# Reshaping a minibinder against GDP-mannose 4,6-dehydratase

Target, GDP-mannose 4,6-dehydratase from an uncultured Desulfovibrio species: MTHTLLVTGGAGFIGSAVVREVLAASAWRVVNVDKLTYSGNPASLTDVADSPRYHFIQADIADAAAMRAAFEIFEPDAVMHLAAESHVDRSIDSPAAFLETNVRGTFILLEEARRYWKSLLATAPAKARDFRFHHISTDEVFGDLPLDRPELRF

Starting binder, 63 residues: NNRPRISREELAVIRALQRMQARRIRDRIRATSDRGKKRRLRAQLADLNAIFDDKLAIYEAQQ

Here is the predicted structure of the unmutated complex.
């Protein structure tokens, strides 16, 4: 049975390292959801983007219909949500827009993950029991926090 | 029946997602002359279609 990791923000600095490590160190499938507008794969992932176990879905996590479809189709065993990286230009432009994008997007992603988890309770209880949602911030990674930091269980 | 049903709108989104993703992979296959990369991308496309086809068969049977 192939396990699937759904990663959001997988084209960013931290997320690309996660994608690369999971593909190299495991047999897991990685589904990378990112809003990127690049024509093609991000430069940070060019070495792994043609892997048979890698899939890129260009979507906004605030798009509930797209995220619901991704959960229904890929049935991930775990979700790793990487917060969007901040840049000085983004914070100067609009703090309110930055907060709405990150907070609202995280809320919608969590709501769709919970809806999916409830569906797993009915169809695959063992998978529901083992399902993990990891929200990773830059501070947690750079603060020498291990990947075993608190995870959300539903 | 414990299995959740999927709406027609949700099914349409799933079909659109499959078409878009398969098209991206096919375009990447056409864009490279590297035999190894073509082989890996064909396997990626096959994996994508297998995932979608299994789910679509279930959902279409519910319609």
């Amino acid at each position: 049975m192939t396990h699937t990791l759904l990663v959001t923000g997988g084209a960013g600095f931290i997320g690309s390292a996660v994608v690369r490590e999971v593909l190299a160190a495991s047999a897991w499938r990685v589904v990378n959801v990112d809003k990127l507008t690049y024509s093609g794969n991000p430069a940070s992932l060019t070495d792994v983007a043609d892997s048979p176990r890698y899939h890129f879905i260009q979507a906004d996590i605030a798009d509930a219909a797209a995220m619901r479809a991704a959960f229904e189709i890929f049935e991930p065993d775990a979700v790793m949500h990487l917060a969007a990286e901040s840049h000085v230009d983004r914070s100067i432009d609009s703090p309110a827009a930055f907060l709405e994008t990150n907070v609202r997007g995280t809320f919608i992603l969590l709501e769709e993950a919970r809806r999916y988890w409830k569906s797993l309770l009915a169809t695959a209880p063992a998978k529901a029991r083992d399902f993990r949602f990891h929200h990773i911030s830059t501070d947690e990674v750079f603060g020498d926090l291990p990947l075993d930091r608190p995870e959300l269980r539903f | 029946n414990n299995r959740p049903r999927i709406s027609r709108e949700e099914l349409a989104v799933i079909r659109a997602l499959q078409r878009m993703q398969a098209r991206r992979i096919r375009d990447r296959i056409r864009a490279t002359s590297d035999r190894g990369k073509k082989r890996r991308l064909r396997a990626q496309l096959a994996d994508l279609n297998a995932i979608f086809d299994d789910k679509l068969a279930i959902y279409e049977a519910q319609q």

The target site ran from a loop (Asp50 to Pro52) across strands (Arg29, Tyr54 to Gln58) to a helix (Arg68 to Phe74), followed by Glu75. The binder lay against it with two helices. All structures and changes in binding described here were computed, not measured. Each step modified the template, meaning the best design so far.

## Step 1: arginine 3 to glutamine, arginine 24 to glycine, isoleucine 51 to aspartate

In our computational screen, these replacements were predicted to weaken binding greatly. No reliable pose emerged. In the template, Ile51 (helix 2) had rested on target Arg29, Ile73 and Phe74, Arg24 (helix 1) on target Phe56, and Arg3 (loop) had grazed target Thr123. Burying a charge and putting flexible glycine in a helix were both plausible, unseparated costs.

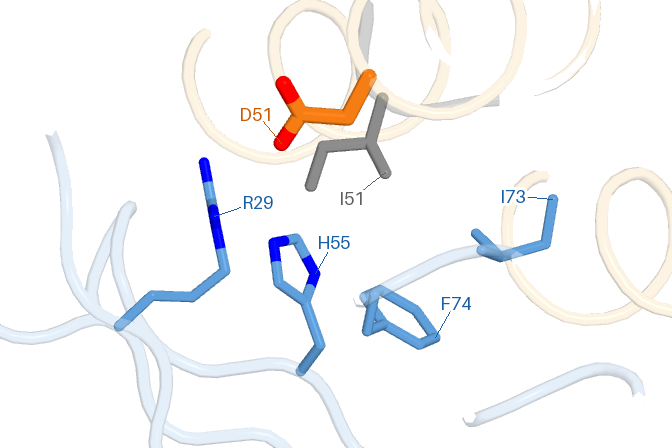
Isoleucine 51 to aspartate, overlaid on the template's pose near target Arg29, Ile73 and Phe74, with the old side chain gray, the new one orange and target residues blue. Throughout, dashed lines are the polar contacts of just the one model drawn; a bond that most other predictions lack is treated as absent in the text.

## Step 2: aspartate 47 to glutamine

The glutamine variant's predicted binding was weaker than the template's. Asp47, on helix 2, had formed a salt bridge with target Arg29 and hydrogen-bonded to target His55. Neutral glutamine kept neither interaction and leaned on target Pro52, suggesting that the negative charge mattered.

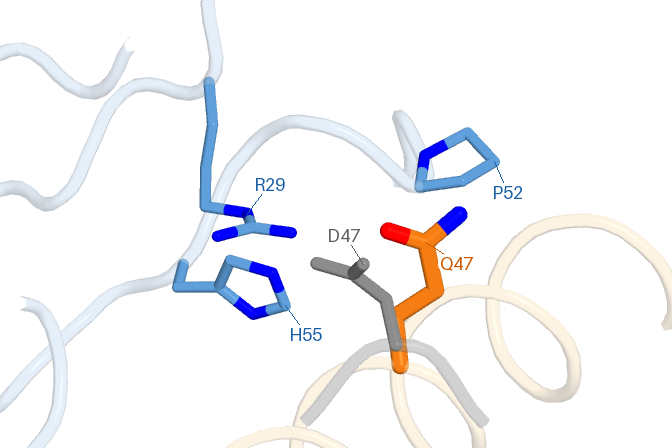
Aspartate 47 to glutamine, with target Arg29, Pro52 and His55.

## Step 3: isoleucine 14 to proline, glutamine 21 to isoleucine, arginine 40 to valine

Bearing these replacements, the binder was expected to bind less strongly. On helix 1, Ile21 gained target Phe74, while Pro14 exchanged target Ala69 for Glu72. On helix 2, Val40 lost the salt bridge to target Asp50, and binder Arg28 and Lys37 also let go of that region. Proline may have distorted its helix, but was not tested alone.

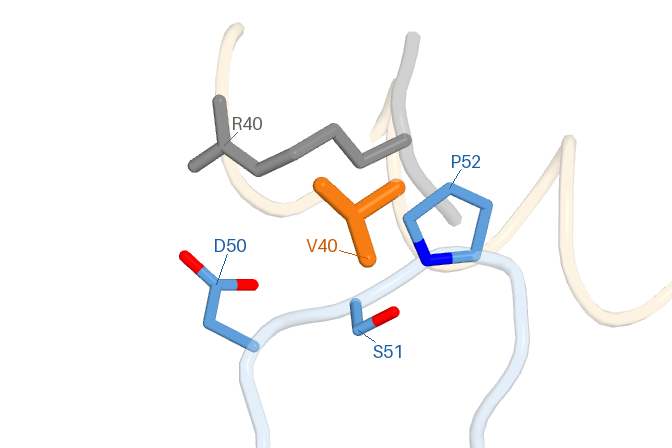
Arginine 40 to valine, with target Asp50, Ser51 and Pro52.

## Step 4: lysine 37 to leucine, leucine 41 to asparagine, glutamine 44 to tyrosine

With these helix 2 replacements, predicted affinity fell sharply. The complex could not be modelled confidently. Binder Lys37 and Leu41 had flanked target Asp50, while Gln44 had hydrogen-bonded to the backbone of target Ala49, Ser51 and Tyr54. A bulky ring probably could not reproduce those bonds, though the other changes may have contributed.

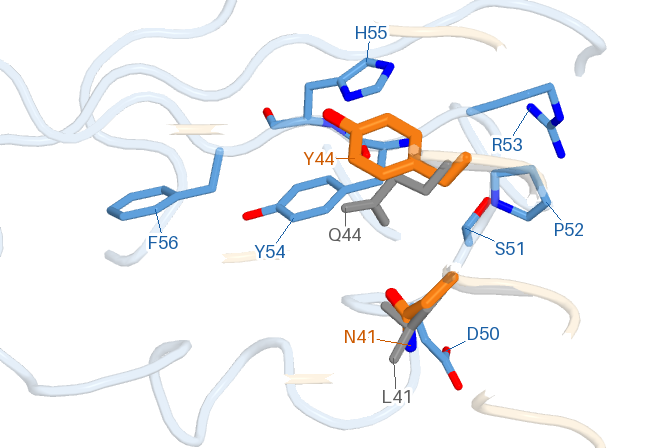
Glutamine 44 to tyrosine and leucine 41 to asparagine, overlaid on the template's pose beside target Asp50 to Phe56.

## Step 5: glutamate 10 to arginine

Next to the template, the arginine variant was predicted to bind better. The charge reversal on helix 1 swapped a salt bridge with target Arg68 for one with target Glu72, which lost its hydrogen bond to binder Tyr59. The new pairing apparently outweighed that loss and the nearby positive charge of Arg68. This variant became the template.

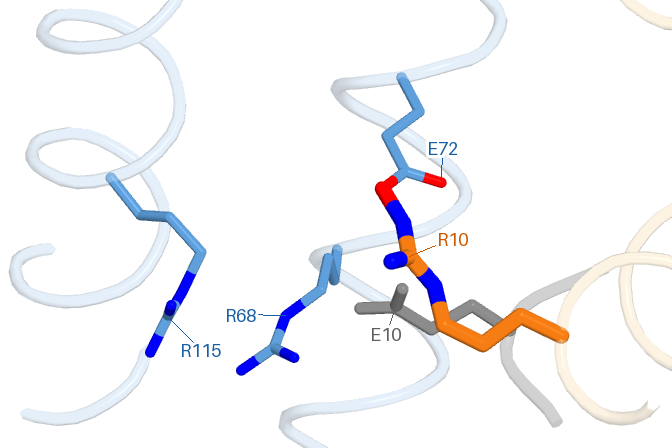
Glutamate 10 to arginine, with target Arg68, Glu72 and Arg115.

## Step 6: isoleucine 14 to leucine, glutamine 21 to methionine

These helix 1 replacements were predicted to strengthen binding. Leu14 touched target Ala69 as well as Ile73, and Met21 reached beyond target Ile57 to Phe74, although binder Arg24 stopped packing against target Gln58. Fuller coverage of this hydrophobic patch probably helped, with neither replacement separately credited. Both were carried forward.

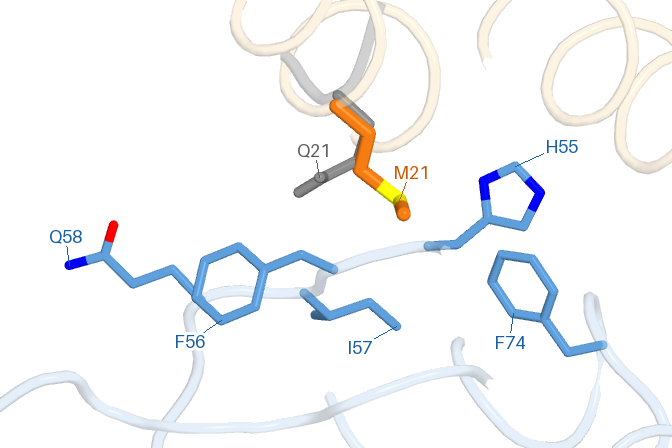
Glutamine 21 to methionine, with target Phe56, Ile57 and Phe74.

## Step 7: alanine 43 to glutamate

The glutamate variant's computed binding was on par with the template's. Both side chains, on helix 2, lay against target Pro52, and the added charge found no partner. Alanine stayed.

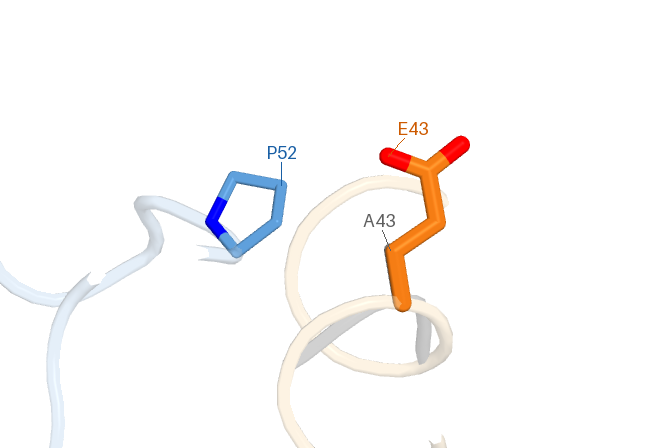
Alanine 43 to glutamate, with target Pro52.

## Step 8: alanine 43 to glutamate, isoleucine 51 to leucine

Carrying this pair, the binder was predicted to bind with about the same strength. Glu43 again met target Pro52. Leu51 gave up target Ile73 but kept Arg29 and Phe74, suggesting that a similarly sized hydrophobic residue sufficed. Neither replacement was adopted at this step.

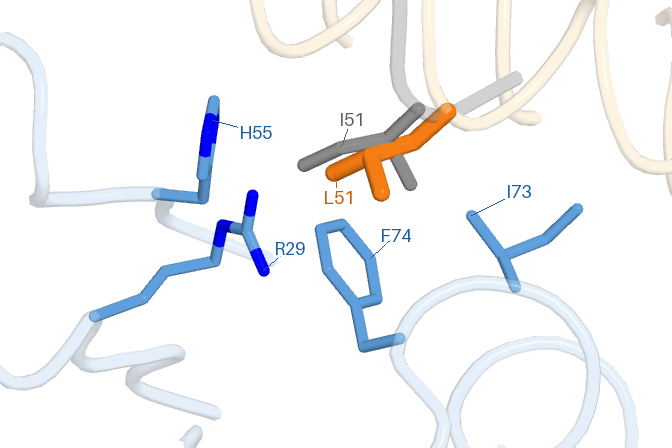
Isoleucine 51 to leucine, with target Arg29, Ile73 and Phe74.

## Step 9: arginine 24 to glutamine, aspartate 47 to lysine, leucine 56 to tyrosine

Where these replacements were made, modelled affinity slipped. Lys47 put a positive charge beside target Arg29 in place of the salt bridge, a likely cost given step 2. Gln24 kept a hydrogen bond to target Gln58 but left Phe56, and binder Tyr56 (helix 2) made no lasting contact.

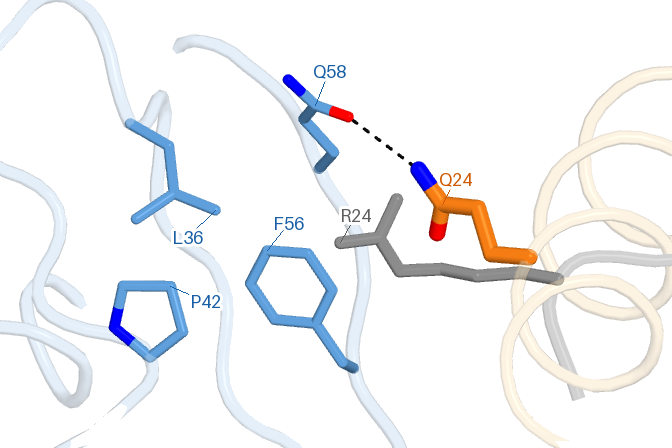
Arginine 24 to glutamine, with target Phe56 and Gln58.

## Step 10: serine 7 to threonine, valine 13 to alanine

This variant and the template were predicted to bind about equally well. Neither binder position 7 (loop) nor 13 (helix 1) held a steady target contact before or after, which probably explained the tolerance. The template stood.

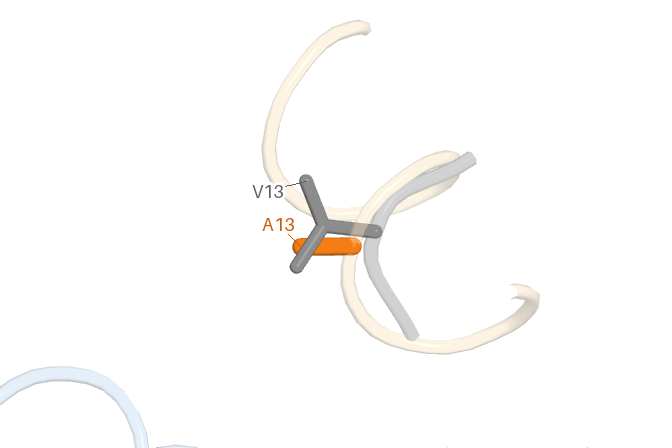
Valine 13 to alanine, with no target residue close enough to draw.

## Step 11: arginine 28 to methionine, tyrosine 59 to phenylalanine

These replacements were predicted to leave binding essentially unchanged. Met28 (helix 1) still packed against target Ala49 without arginine's hydrogen bond to its backbone, so that bond appeared dispensable. Phe59 (helix 2), like tyrosine, only brushed target Glu72. Neither was kept.

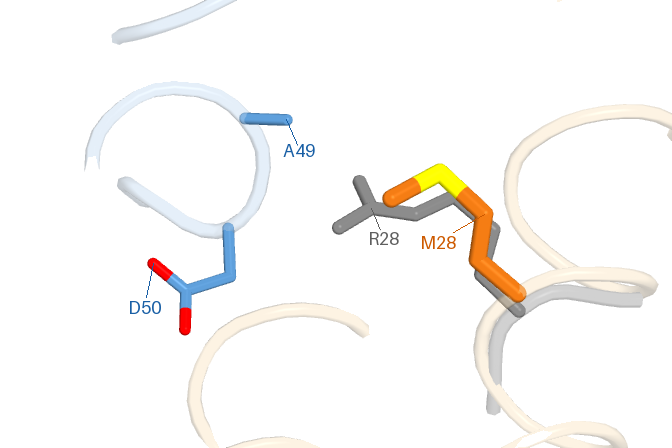
Arginine 28 to methionine, with target Ala49 and Asp50.

## Step 12: methionine 21 to arginine, arginine 40 to histidine, leucine 41 to histidine

This variant's predicted binding was far weaker than the template's. It had no trustworthy pose. Arginine brought charge to where Met21 had covered hydrophobic target Ile57 and Phe74, while the histidines replaced residues resting on target Asp50. Either disturbance could have been responsible.

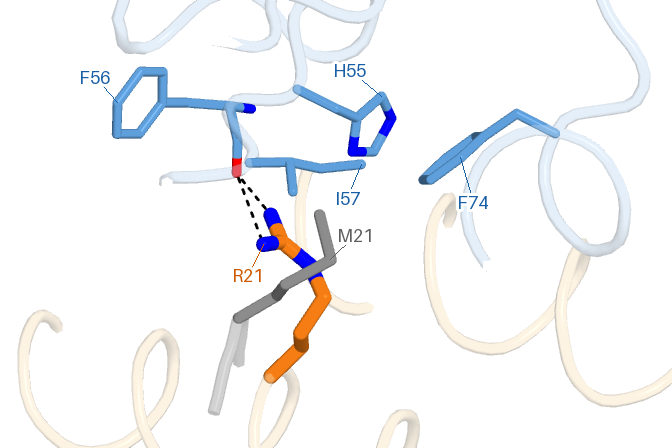
Methionine 21 to arginine, with target Ile57 and Phe74.

## Step 13: alanine 43 to tyrosine, glutamine 44 to phenylalanine, leucine 48 to threonine

Bearing these helix 2 replacements, the binder was expected to bind much less strongly. Its placement was uncertain. Phenylalanine could not supply Gln44's hydrogen bonds, echoing step 4. However, tyrosine also added bulk by target Pro52, and threonine shortened a side chain that had covered target His55 and Phe74.

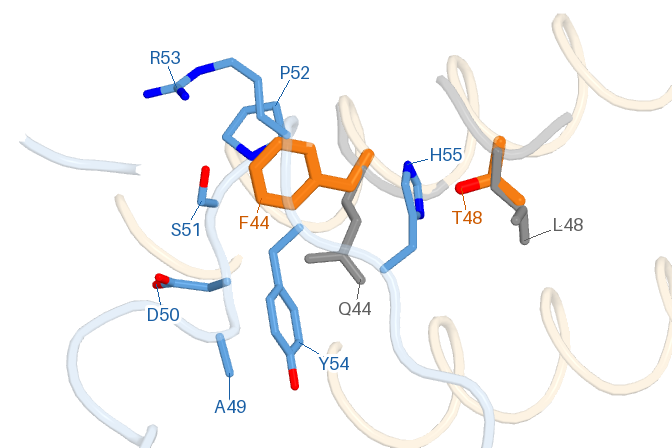
Glutamine 44 to phenylalanine and leucine 48 to threonine, overlaid on the template's pose beside target Ala49 to His55.

## Step 14: arginine 10 to glycine, arginine 40 to lysine, leucine 41 to asparagine

With these replacements, predicted affinity declined. Gly10 abandoned the salt bridge to target Glu72, a plausible cost given step 5. Lys40 touched target Asp50 without a salt bridge, and Asn41 scarcely reached it. Binder Arg28 paired with Asp50 instead, apparently without making up the difference.

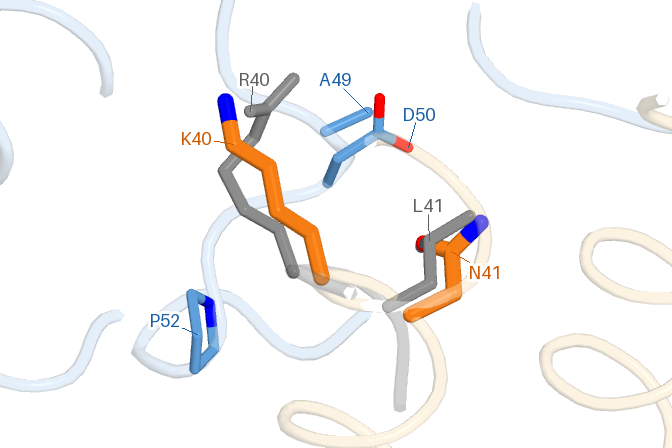
Arginine 40 to lysine and leucine 41 to asparagine, with target Ala49, Asp50 and Pro52.

## Step 15: asparagine 2 to isoleucine

The isoleucine variant was predicted to bind about as well as the template. In the binder's opening loop, asparagine had skimmed target Ala122 and Thr123, and isoleucine skimmed only Thr123, probably too lightly to matter. It was not retained.

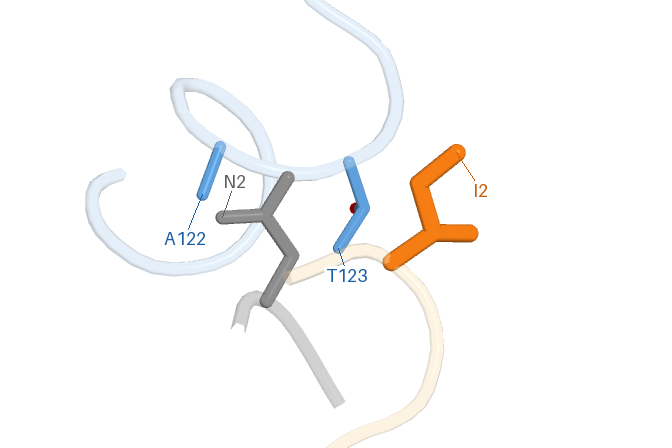
Asparagine 2 to isoleucine, with target Ala122 and Thr123.

## Step 16: arginine 35 to proline

In the screen, this replacement left predicted binding about the same. Neither residue engaged the target steadily. Proline may have been tolerated because it sat near the start of helix 2, where it disrupts little. Arginine remained.

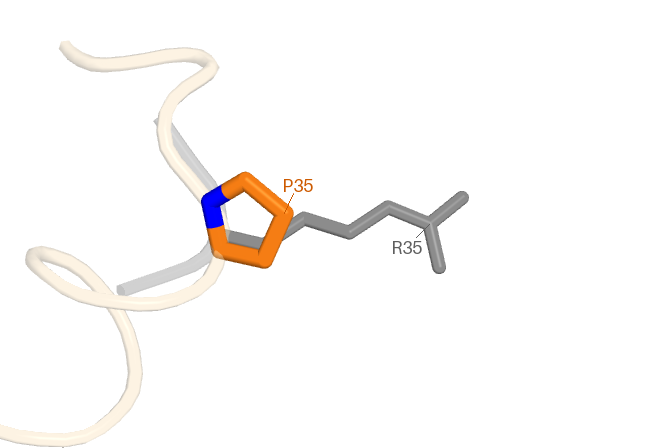
Arginine 35 to proline, with no target residue within drawing range.

## Step 17: arginine 40 to asparagine, isoleucine 51 to leucine, aspartate 53 to asparagine

With these helix 2 replacements, computed binding was stronger than the template's. Asn40 lost the salt bridge to target Asp50 but packed on both Asp50 and Pro52, so that bridge was evidently not essential. Leu51 sat as in step 8, and binder position 53 still lacked steady contact. Binder Arg3 gained a salt bridge to target Glu75. The contacts did not single out a cause, and all three replacements were kept.

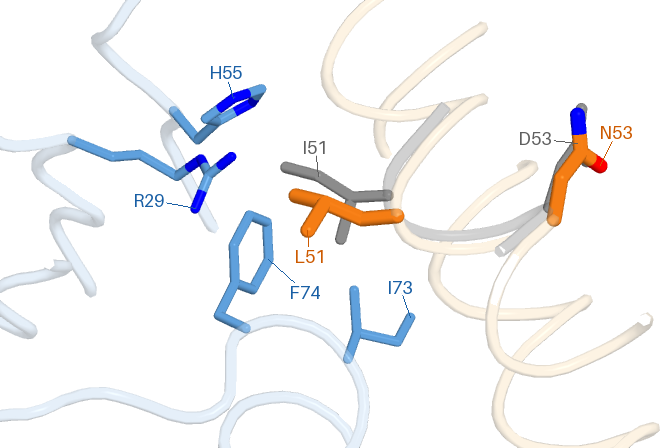
Isoleucine 51 to leucine and aspartate 53 to asparagine, with target Arg29, His55, Ile73 and Phe74.

## The final design

Step 17 gave the best design overall, combining Arg10, Leu14, Met21, Asn40, Leu51 and Asn53. Its interface was confidently modelled, and its predicted binding far exceeded the starting binder's.

Final sequence: NNRPRISRERLAVLRALQRMMARRIRDRIRATSDRGKKRNLRAQLADLNALFNDKLAIYEAQQ

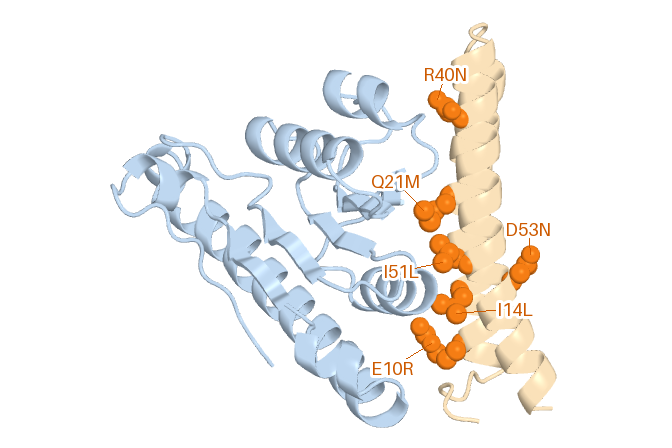
The final complex, with the target pale blue, the binder pale orange and side chains differing from the start as orange spheres.

## What the target wanted

The predictions favored hydrophobic side chains at binder positions 14, 17, 21 and 51, covering target Ile57, Ala69, Ile73 and Phe74. Around that patch, they favored binder Arg10 against target Glu72 and binder Asp47 against target Arg29 and His55, the clearest single-replacement findings. Binder Gln44 bonded to the target backbone, with compact Asn40 and nonpolar Leu41 beside target Asp50, though none was tested alone. Binder Lys55, never varied, paired with target Glu75.

The predictions disfavored removing the negative charge at binder position 47. They also weighed against aromatic rings at 44, charges at 21 or 51, polar residues at 41, and proline or glycine within helix 1, although that evidence came only from combined replacements.